Tuning a nanobody against a bacterial transcriptional regulator

The target is a transcriptional regulator from Alphaproteobacteria, possibly just one of its domains.

Target sequence: MAAETNDLSDRALSIFSFAAYHHLISGQPISSVVRRDGSGHRADPEGAAEVESRGLATLSDDEITFTEPGVAFVEQVVAAIRQATGR

Its site joins a loop near the N-terminus to two helical stretches. The binder is a 112-residue nanobody, numbered sequentially rather than by an antibody scheme.

Starting sequence: EVQLVESGGGLVQAGGSLRLSCVASGITSSLDNAAWYRQPPGNERDWVATIIGGLPLAADSVKGRFTVSRDNAKNTLYLQMNSLEPEDTATYYCWDAKNRIWGQGTLVTVSS

Predicted structure:
Amino acid sequence: MAAETNDLSDRALSIFSFAAYHHLISGQPISSVVRRDGSGHRADPEGAAEVESRGLATLSDDEITFTEPGVAFVEQVVAAIRQATGR
Amino acid sequence: EVQLVESGGGLVQAGGSLRLSCVASGITSSLDNAAWYRQPPGNERDWVATIIGGLPLAADSVKGRFTVSRDNAKNTLYLQMNSLEPEDTATYYCWDAKNRIWGQGTLVTVSS
């Protein structure tokens, strides 16, 4: 059980961390995140590719759009963040 | 060649339970990232539940009633379906993300 891993890389988790951030700030479920903003920041390309290969998102030039299982995973990340505070 | 074979479907009355199995055969499938989808008669294939590295995820419509699990030693993905409703009637398909393959499906019919 403790040895069972999600086997998603930290690069893939960075994608979900960004989605969870926006969920927490907006108070609303998030179904996509941008791949690049206008300030030169961008989603990690290896993370984005991994998330797509796992069936959790599809990629366009501008966005990472989560599939239904991807959205469910974002929700689990949000729940885990809240649980860390005792909520 | 990697193949997925679903089994366990059948006719069940509303409120009943079924357990579906999906066995991966062939060279390299581990079902580490695998899912159940369903296609109701005359409708599109809908996501039901997914397992990713041991983490189960489920669609809202089945959350609390269906549980996905995996036995890596047997290369088998399971779907435990409880409190079945007529709207759960569908052909259930197993999907393996690593190899991007579908099984042939197993029919579940829930009668009222």

On the target, the loop supplies Thr5 to Leu8, one stretch supplies Glu52 to Arg54, followed by Gly55 and Leu56, and the other supplies Glu68, Pro69, Ala72, Phe73 and Gln76. All structures here, and all judgments of whether binding rises, falls or holds, are computed rather than measured. Each candidate edits the best design so far, which is replaced only when a candidate improves on it.

Q: In the binder, CDR1 Asp32 sits near the target's like-charged Asp7, and CDR2 Gly54 has no steady contact. Is the binder predicted to attach better after D32E/G54R?

A: Yes, better, and both edits are kept. The pose shifts, Glu32 rests against target Asn6, and the new arginine grazes target Asp7. A better charge match near that acid may help, though neither edit is tested alone.

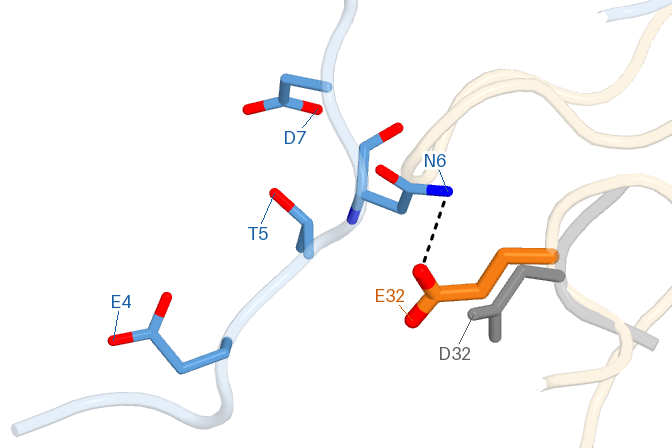
D32E near target Asn6 and Asp7, with the old side chain gray, the new one orange and target residues blue. Each close-up shows one of several predicted models, with close polar atoms joined by dashes; only those that persist from model to model count as bonds in the text.

Q: Binder Glu32 touches target Asn6, and its CDR1 neighbor Asn33 hydrogen-bonds to target Arg54. Will predicted binding be less tight after E32Y/N33T?

A: Yes, less tight. Tyr32 and Thr33 preserve those contacts, but binder Leu55 loses target Gln76. The contacts do not clearly explain the decline.

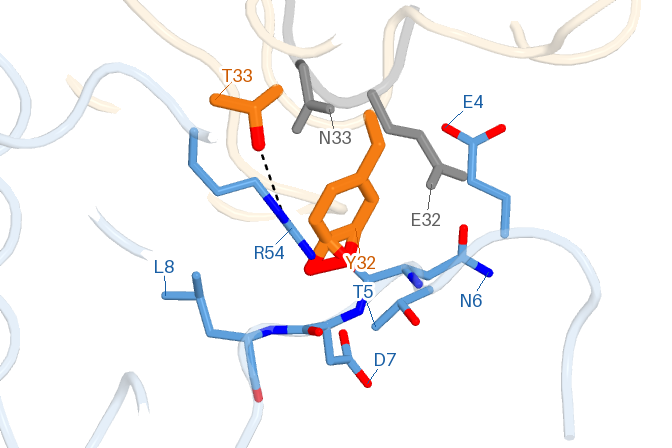
E32Y/N33T with target Asn6, Asp7 and Arg54.

Q: Binder Asn33 both packs against and hydrogen-bonds to target Arg54. Is the modelled interaction reinforced by N33A?

A: Yes, reinforced, and the edit is kept. Ala33 still touches target Arg54, which gains a salt bridge to binder Glu32 and packing from binder Ile52. The smaller side chain may let these neighbors close in.

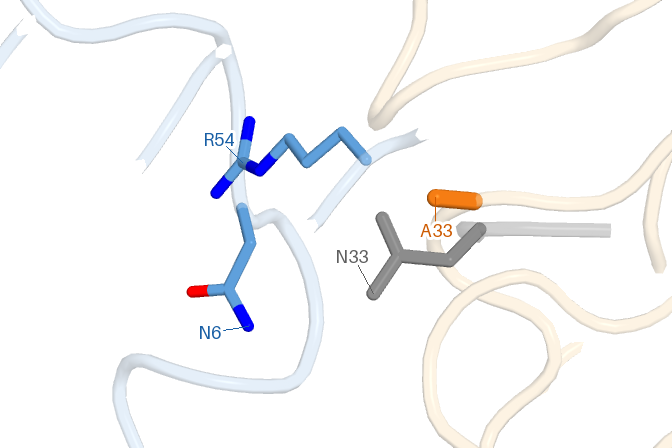
N33A with target Asn6 and Arg54.

Q: Binder Glu32 now touches target Asn6 and pairs with target Arg54. Is attachment expected to improve with E32D?

A: No, it is predicted to stay about as before, so Glu32 remains. Aspartate makes both contacts too, suggesting that either acid can reach.

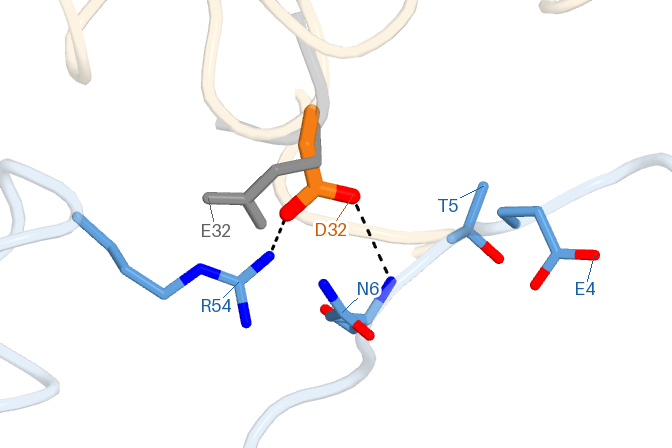
E32D with target Asn6 and Arg54.

Q: Binder Ile52, in CDR2, lies against target Leu8, Arg54 and Leu56. Will the target be bound less tightly in the model after I52D?

A: Yes, far less tightly, and no reliable pose emerges. Burying a carboxylate against two leucines probably costs too much, since it must shed water without finding a polar partner in them.

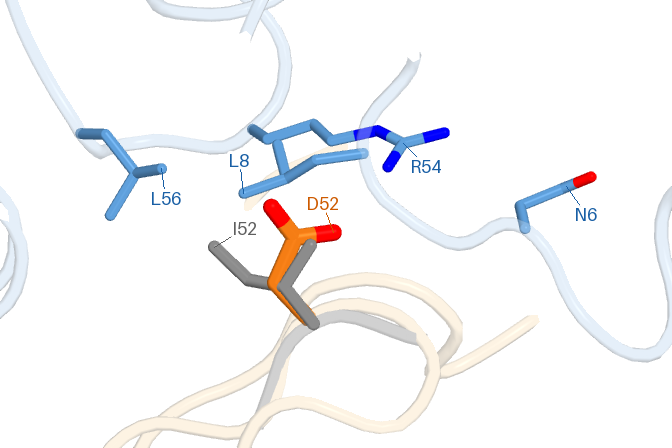
I52D laid onto the earlier pose, with target Leu8, Arg54 and Leu56.

Q: In the binder's CDR2, Gly53 brushes target Asn6 and Asp7, while Leu57 covers target Pro69 and Phe73. Is G53R/L57E predicted to reinforce the interaction?

A: No, it severely undermines it, leaving the binder's placement uncertain. Arginine may crowd the target's loop, and glutamate brings charge to a nonpolar surface; either could be responsible.

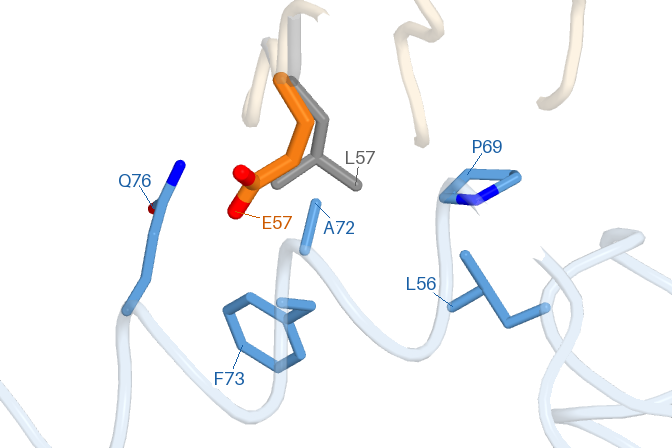
L57E laid onto the earlier pose, with target Pro69, Ala72 and Phe73.

Q: Binder Gly53 skims the target's loop, and CDR2 Leu55 rests on target Phe73. Does the modelled binder attach better after G53N/L55Y?

A: No, much less well. Asn53 contacts target Asp7 and hydrogen-bonds to the backbone of target Leu8, but the pose shifts and Tyr55 only grazes target Gln76. Binder Arg54 also loses a backbone hydrogen bond to target Asp7. The new contacts apparently cannot repay these losses.

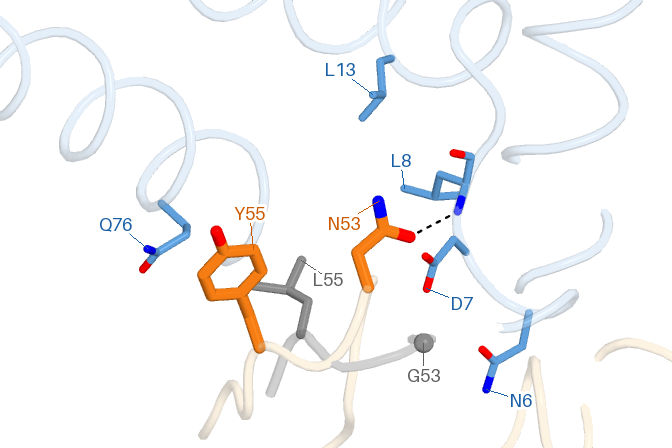
G53N/L55Y, with the old binder laid onto the new pose, near target Asp7, Leu8 and Gln76.

Q: Binder Glu32 contacts target Asn6 and Arg54, and Gly53 lies beside target Asn6 and Asp7. Will predicted binding be less tight after E32N/G53Y?

A: Yes, far less tight, with no dependable pose. The amide cannot form a salt bridge, and a tyrosine ring may not fit where glycine sat.

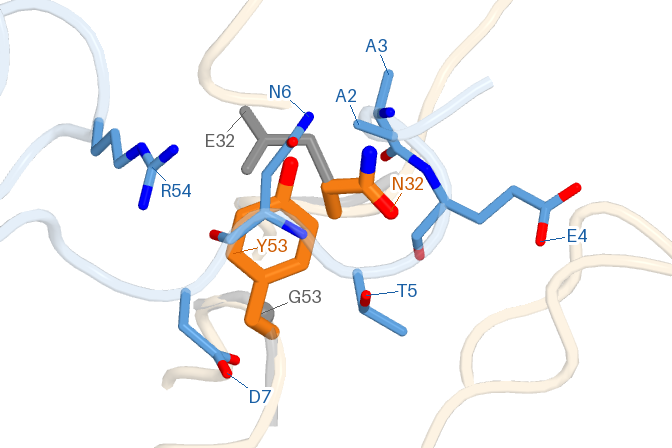
E32N/G53Y laid onto the earlier pose, with target Asn6, Asp7 and Arg54.

Q: Binder Glu32 spans target Asn6 and Arg54, and CDR3 Ala97 also touches that arginine. Is the computed interaction reinforced by E32D/A97H?

A: Yes, reinforced, and both edits are kept. Asp32 hydrogen-bonds to target Asn6. His97 packs against target Arg54 and Gly55 and hydrogen-bonds to the backbone of target Glu52 and Gly55. Since E32D alone changed little, histidine probably supplies the gain, by reaching backbone groups exposed at the helix end.

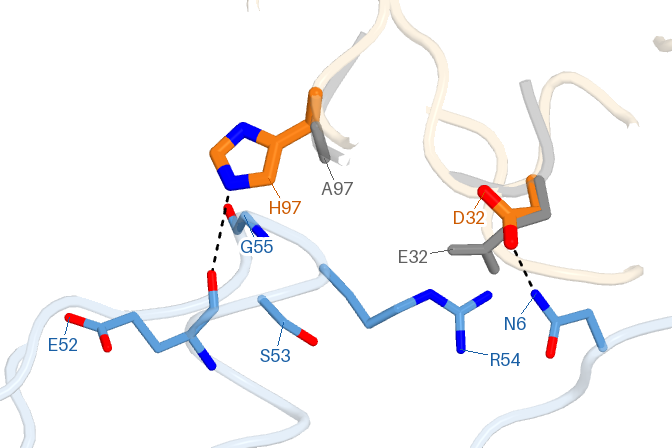
E32D/A97H with target Asn6, Glu52, Arg54 and Gly55.

Q: Binder Ala33 sits against target Arg54, and Leu55 against target Phe73. Is better attachment predicted after A33R/L55Y?

A: No, much poorer attachment. Arg33 hydrogen-bonds to the backbone of target Ser53 but puts positive charge beside target Arg54. Tyr55 touches target Phe73 and Gln76, while binder Asp32 loses its bond to target Asn6. Repulsion and added bulk are both plausible causes.

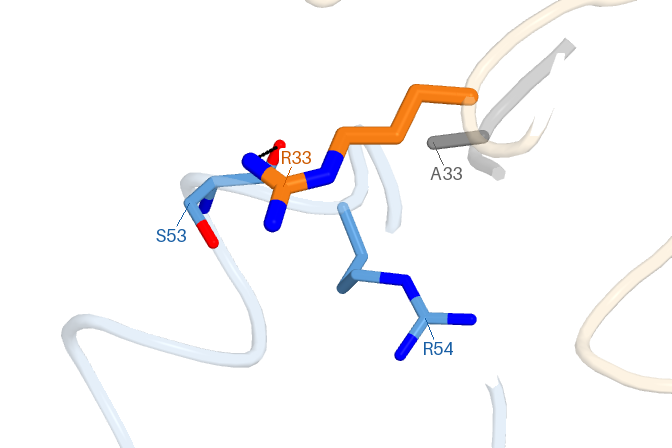
A33R with target Ser53 and Arg54.

Q: Binder Leu57 covers target Pro69 and Phe73. Will the target be bound less tightly in the model after L57E alone?

A: Yes, far less tightly, and no convincing pose is found. This edit suffices to do the damage, probably because those two nonpolar rings offer a charge no partner.

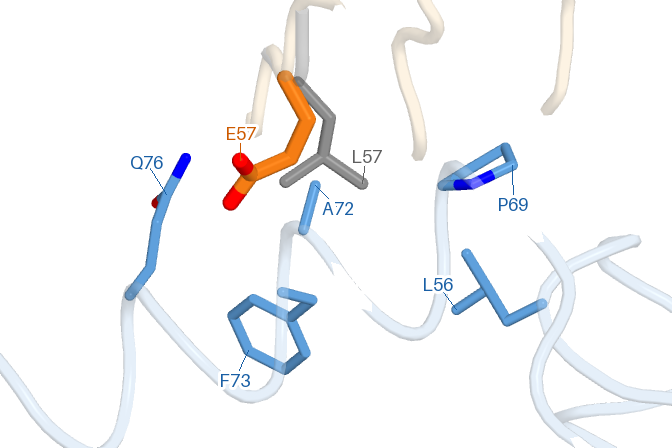
L57E laid onto the earlier pose, with target Leu56, Pro69 and Phe73.

Q: Binder Asp32 hydrogen-bonds to target Asn6 and Arg54, and Ile52 meets target Leu8, Arg54 and Leu56. Is D32S/I52L expected to reinforce the interaction?

A: No, it is predicted to undermine it badly. Ser32 hardly reaches either partner. Leu52 keeps both target leucines but trades target Arg54 for Phe73. Lost polar contacts and altered branching may each matter.

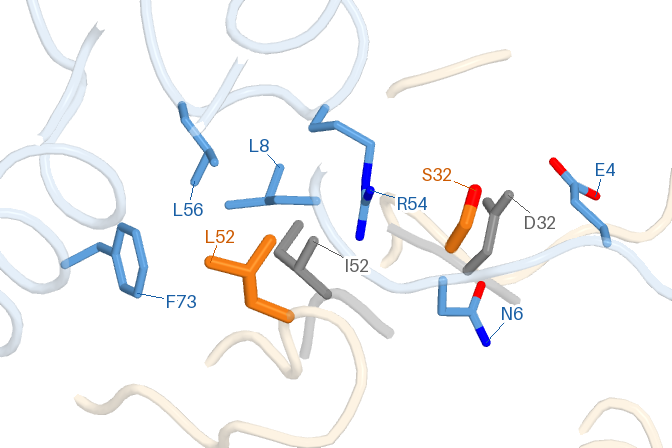
D32S/I52L with target Asn6, Leu8, Arg54, Leu56 and Phe73.

Q: Binder Ala33 touches target Arg54, and Leu57 touches target Pro69 and Phe73. Does the modelled binder attach better after A33S/L57F?

A: No, less well. Ser33 adds a hydrogen bond to target Arg54, and Phe57 adds packing against target Leu56. These contacts leave the decline unexplained.

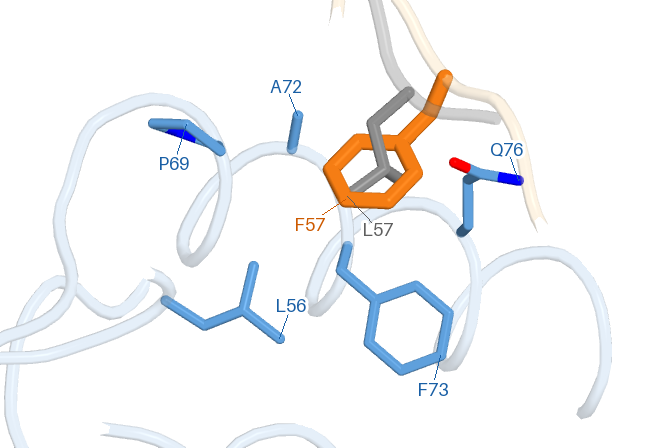
L57F with target Leu56, Pro69 and Phe73.

Q: The binder's Arg54 touches target Thr5 and holds target Asp7 by a salt bridge and a backbone hydrogen bond; Leu55 rests on target Phe73. Will predicted binding be less tight after R54F/L55W?

A: Yes, far less tight. Phe54 only brushes target Asp7. Trp55 reaches target Phe73 and Gln76, but binder Leu57 loses target Pro69. Removing the charge pair probably hurts, and the bulky indole may too.

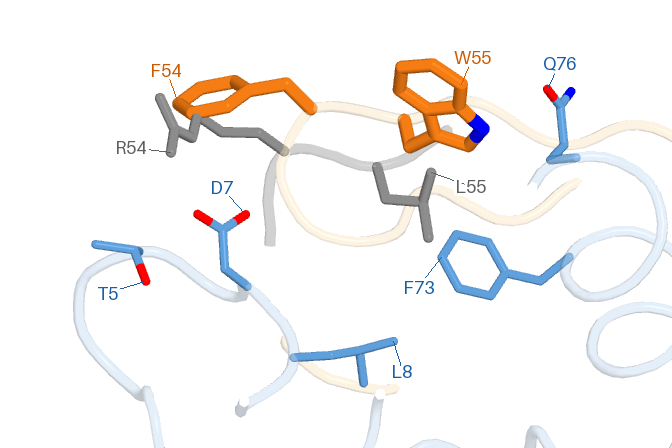
R54F/L55W with target Thr5, Asp7, Phe73 and Gln76.

Q: Binder Leu55 contacts target Phe73, and His97 bonds to the backbone of target Glu52 and Gly55. Is the computed interaction reinforced by L55R/H97S?

A: No, it is greatly undermined. Arg55 leaves target Phe73 to hydrogen-bond with Gln76. Ser97 bonds to the backbone of target Ser53 and Arg54 but no longer packs against Gly55. The new hydrogen bonds seem a poor exchange for the lost packing.

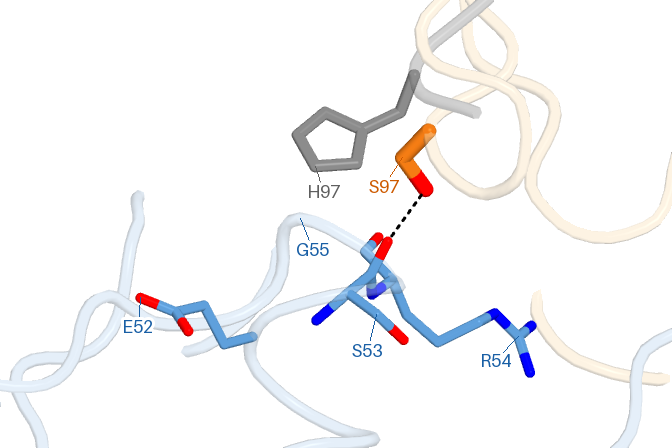
H97S with target Glu52, Ser53, Arg54 and Gly55.

Q: Binder Ala33 lies against target Arg54, and Leu57 against target Pro69 and Phe73. Is attachment predicted to improve with A33L/L57F?

A: No, it becomes far worse, with no trustworthy pose. Phe57 did less harm alongside Ser33, which suggests that leucine is too bulky at position 33.

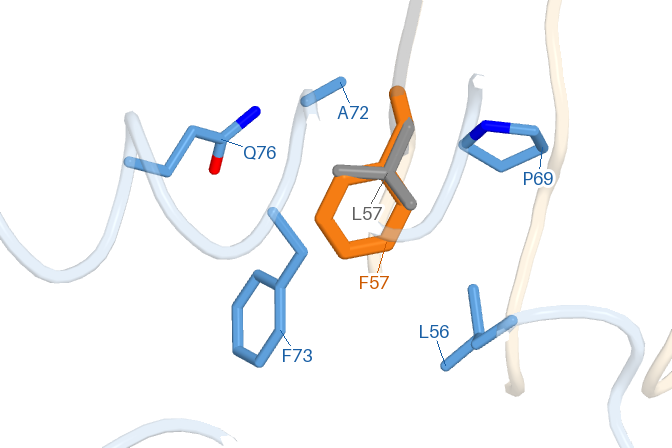
L57F laid onto the earlier pose, with target Pro69, Ala72 and Phe73.

Q: Binder Ser30, in CDR1, makes no lasting target contact. Will the target be bound less tightly in the model after S30N?

A: No, about equally tightly, so Ser30 stays. Asn30 also makes no steady contact, which probably explains the indifference.

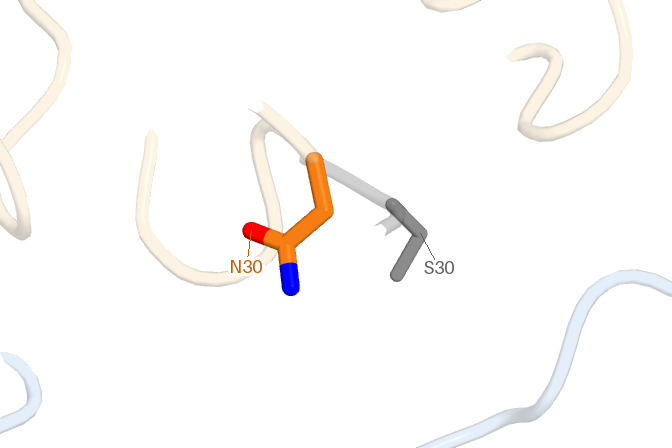
S30N, with no target residue close enough to be drawn.

Q: Binder Asp32 hydrogen-bonds to target Asn6 and Arg54, and Leu55 packs against target Phe73. Is D32N/L55M predicted to reinforce the interaction?

A: No, to undermine it. Met55 keeps target Phe73 and Asn32 keeps target Asn6, but the bond to target Arg54 disappears. Losing negative charge beside that arginine is a plausible cause, though methionine may contribute.

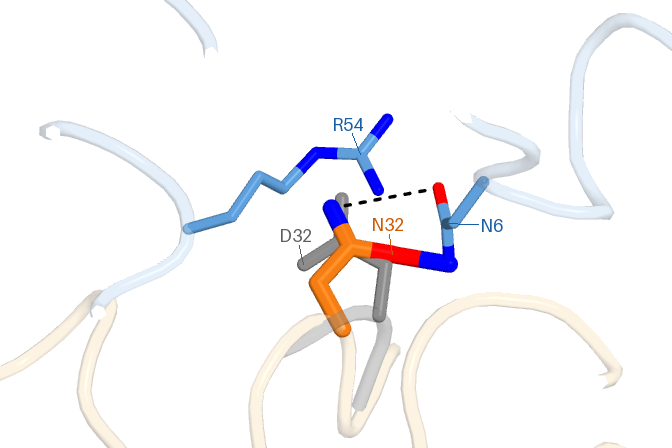
D32N with target Asn6 and Arg54.

Q: Binder Ala33 touches target Arg54, and CDR2 Ala58 grazes target Ala72. Does the modelled binder attach better after A33N/A58Y?

A: Yes, better, and both edits are kept. Asn33 hydrogen-bonds to the backbone of target Arg54, and binder His97 switches a backbone bond from target Glu52 to Ser53. Tyr58 only grazes target Ala72. Alanine beat asparagine earlier, so either the changed surroundings now suit Asn33 or Tyr58 helps in a way its contacts do not show.

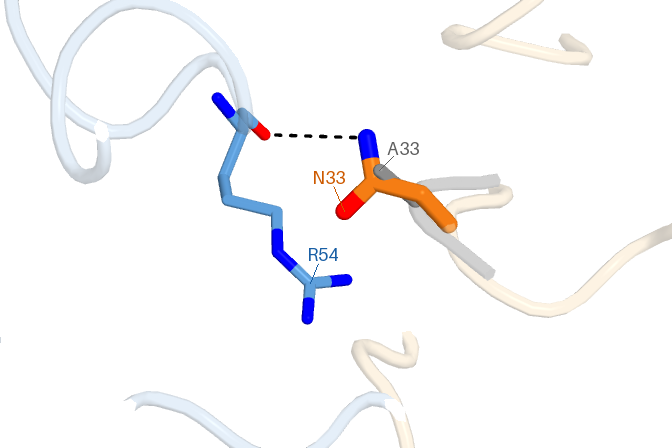
A33N with target Arg54.

This candidate is the best overall, with a confidently modelled interface and far better predicted binding than the start. Its net edits are G54R/A58Y/A97H, since positions 32 and 33 return to their original residues.

Final sequence: EVQLVESGGGLVQAGGSLRLSCVASGITSSLDNAAWYRQPPGNERDWVATIIGRLPLYADSVKGRFTVSRDNAKNTLYLQMNSLEPEDTATYYCWDHKNRIWGQGTLVTVSS

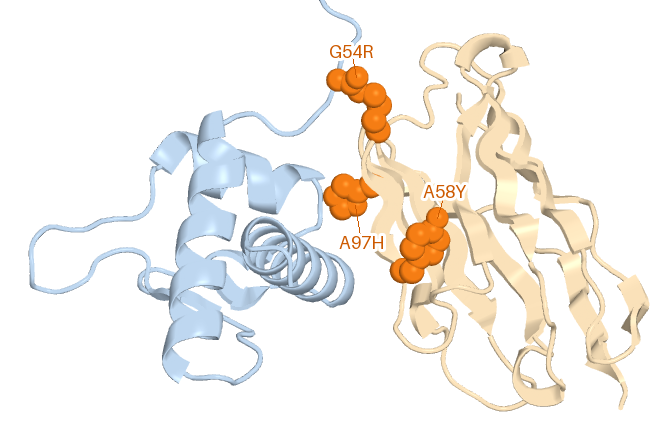
The whole final complex, with the target pale blue, the binder pale orange and side chains that differ from the start as orange spheres.

The predictions favor a nonpolar center: binder Ile52 against target Leu8 and Leu56, Leu55 against target Phe73, and Leu57 against target Pro69, Ala72 and Phe73. Framework Trp47, never varied, adds packing on target Glu68, Pro69 and Ala72. Around that center they favor an acid at binder position 32 for target Asn6 and Arg54, arginine at 54 for target Asp7, and histidine at 97 for the backbone around target Gly55. Position 33 does best with alanine or asparagine, depending on context.

They most clearly disfavor acids at binder positions 52 and 57. Large side chains at 33 and replacements for Gly53 or Leu55 also look best avoided, although these were tried only alongside other edits.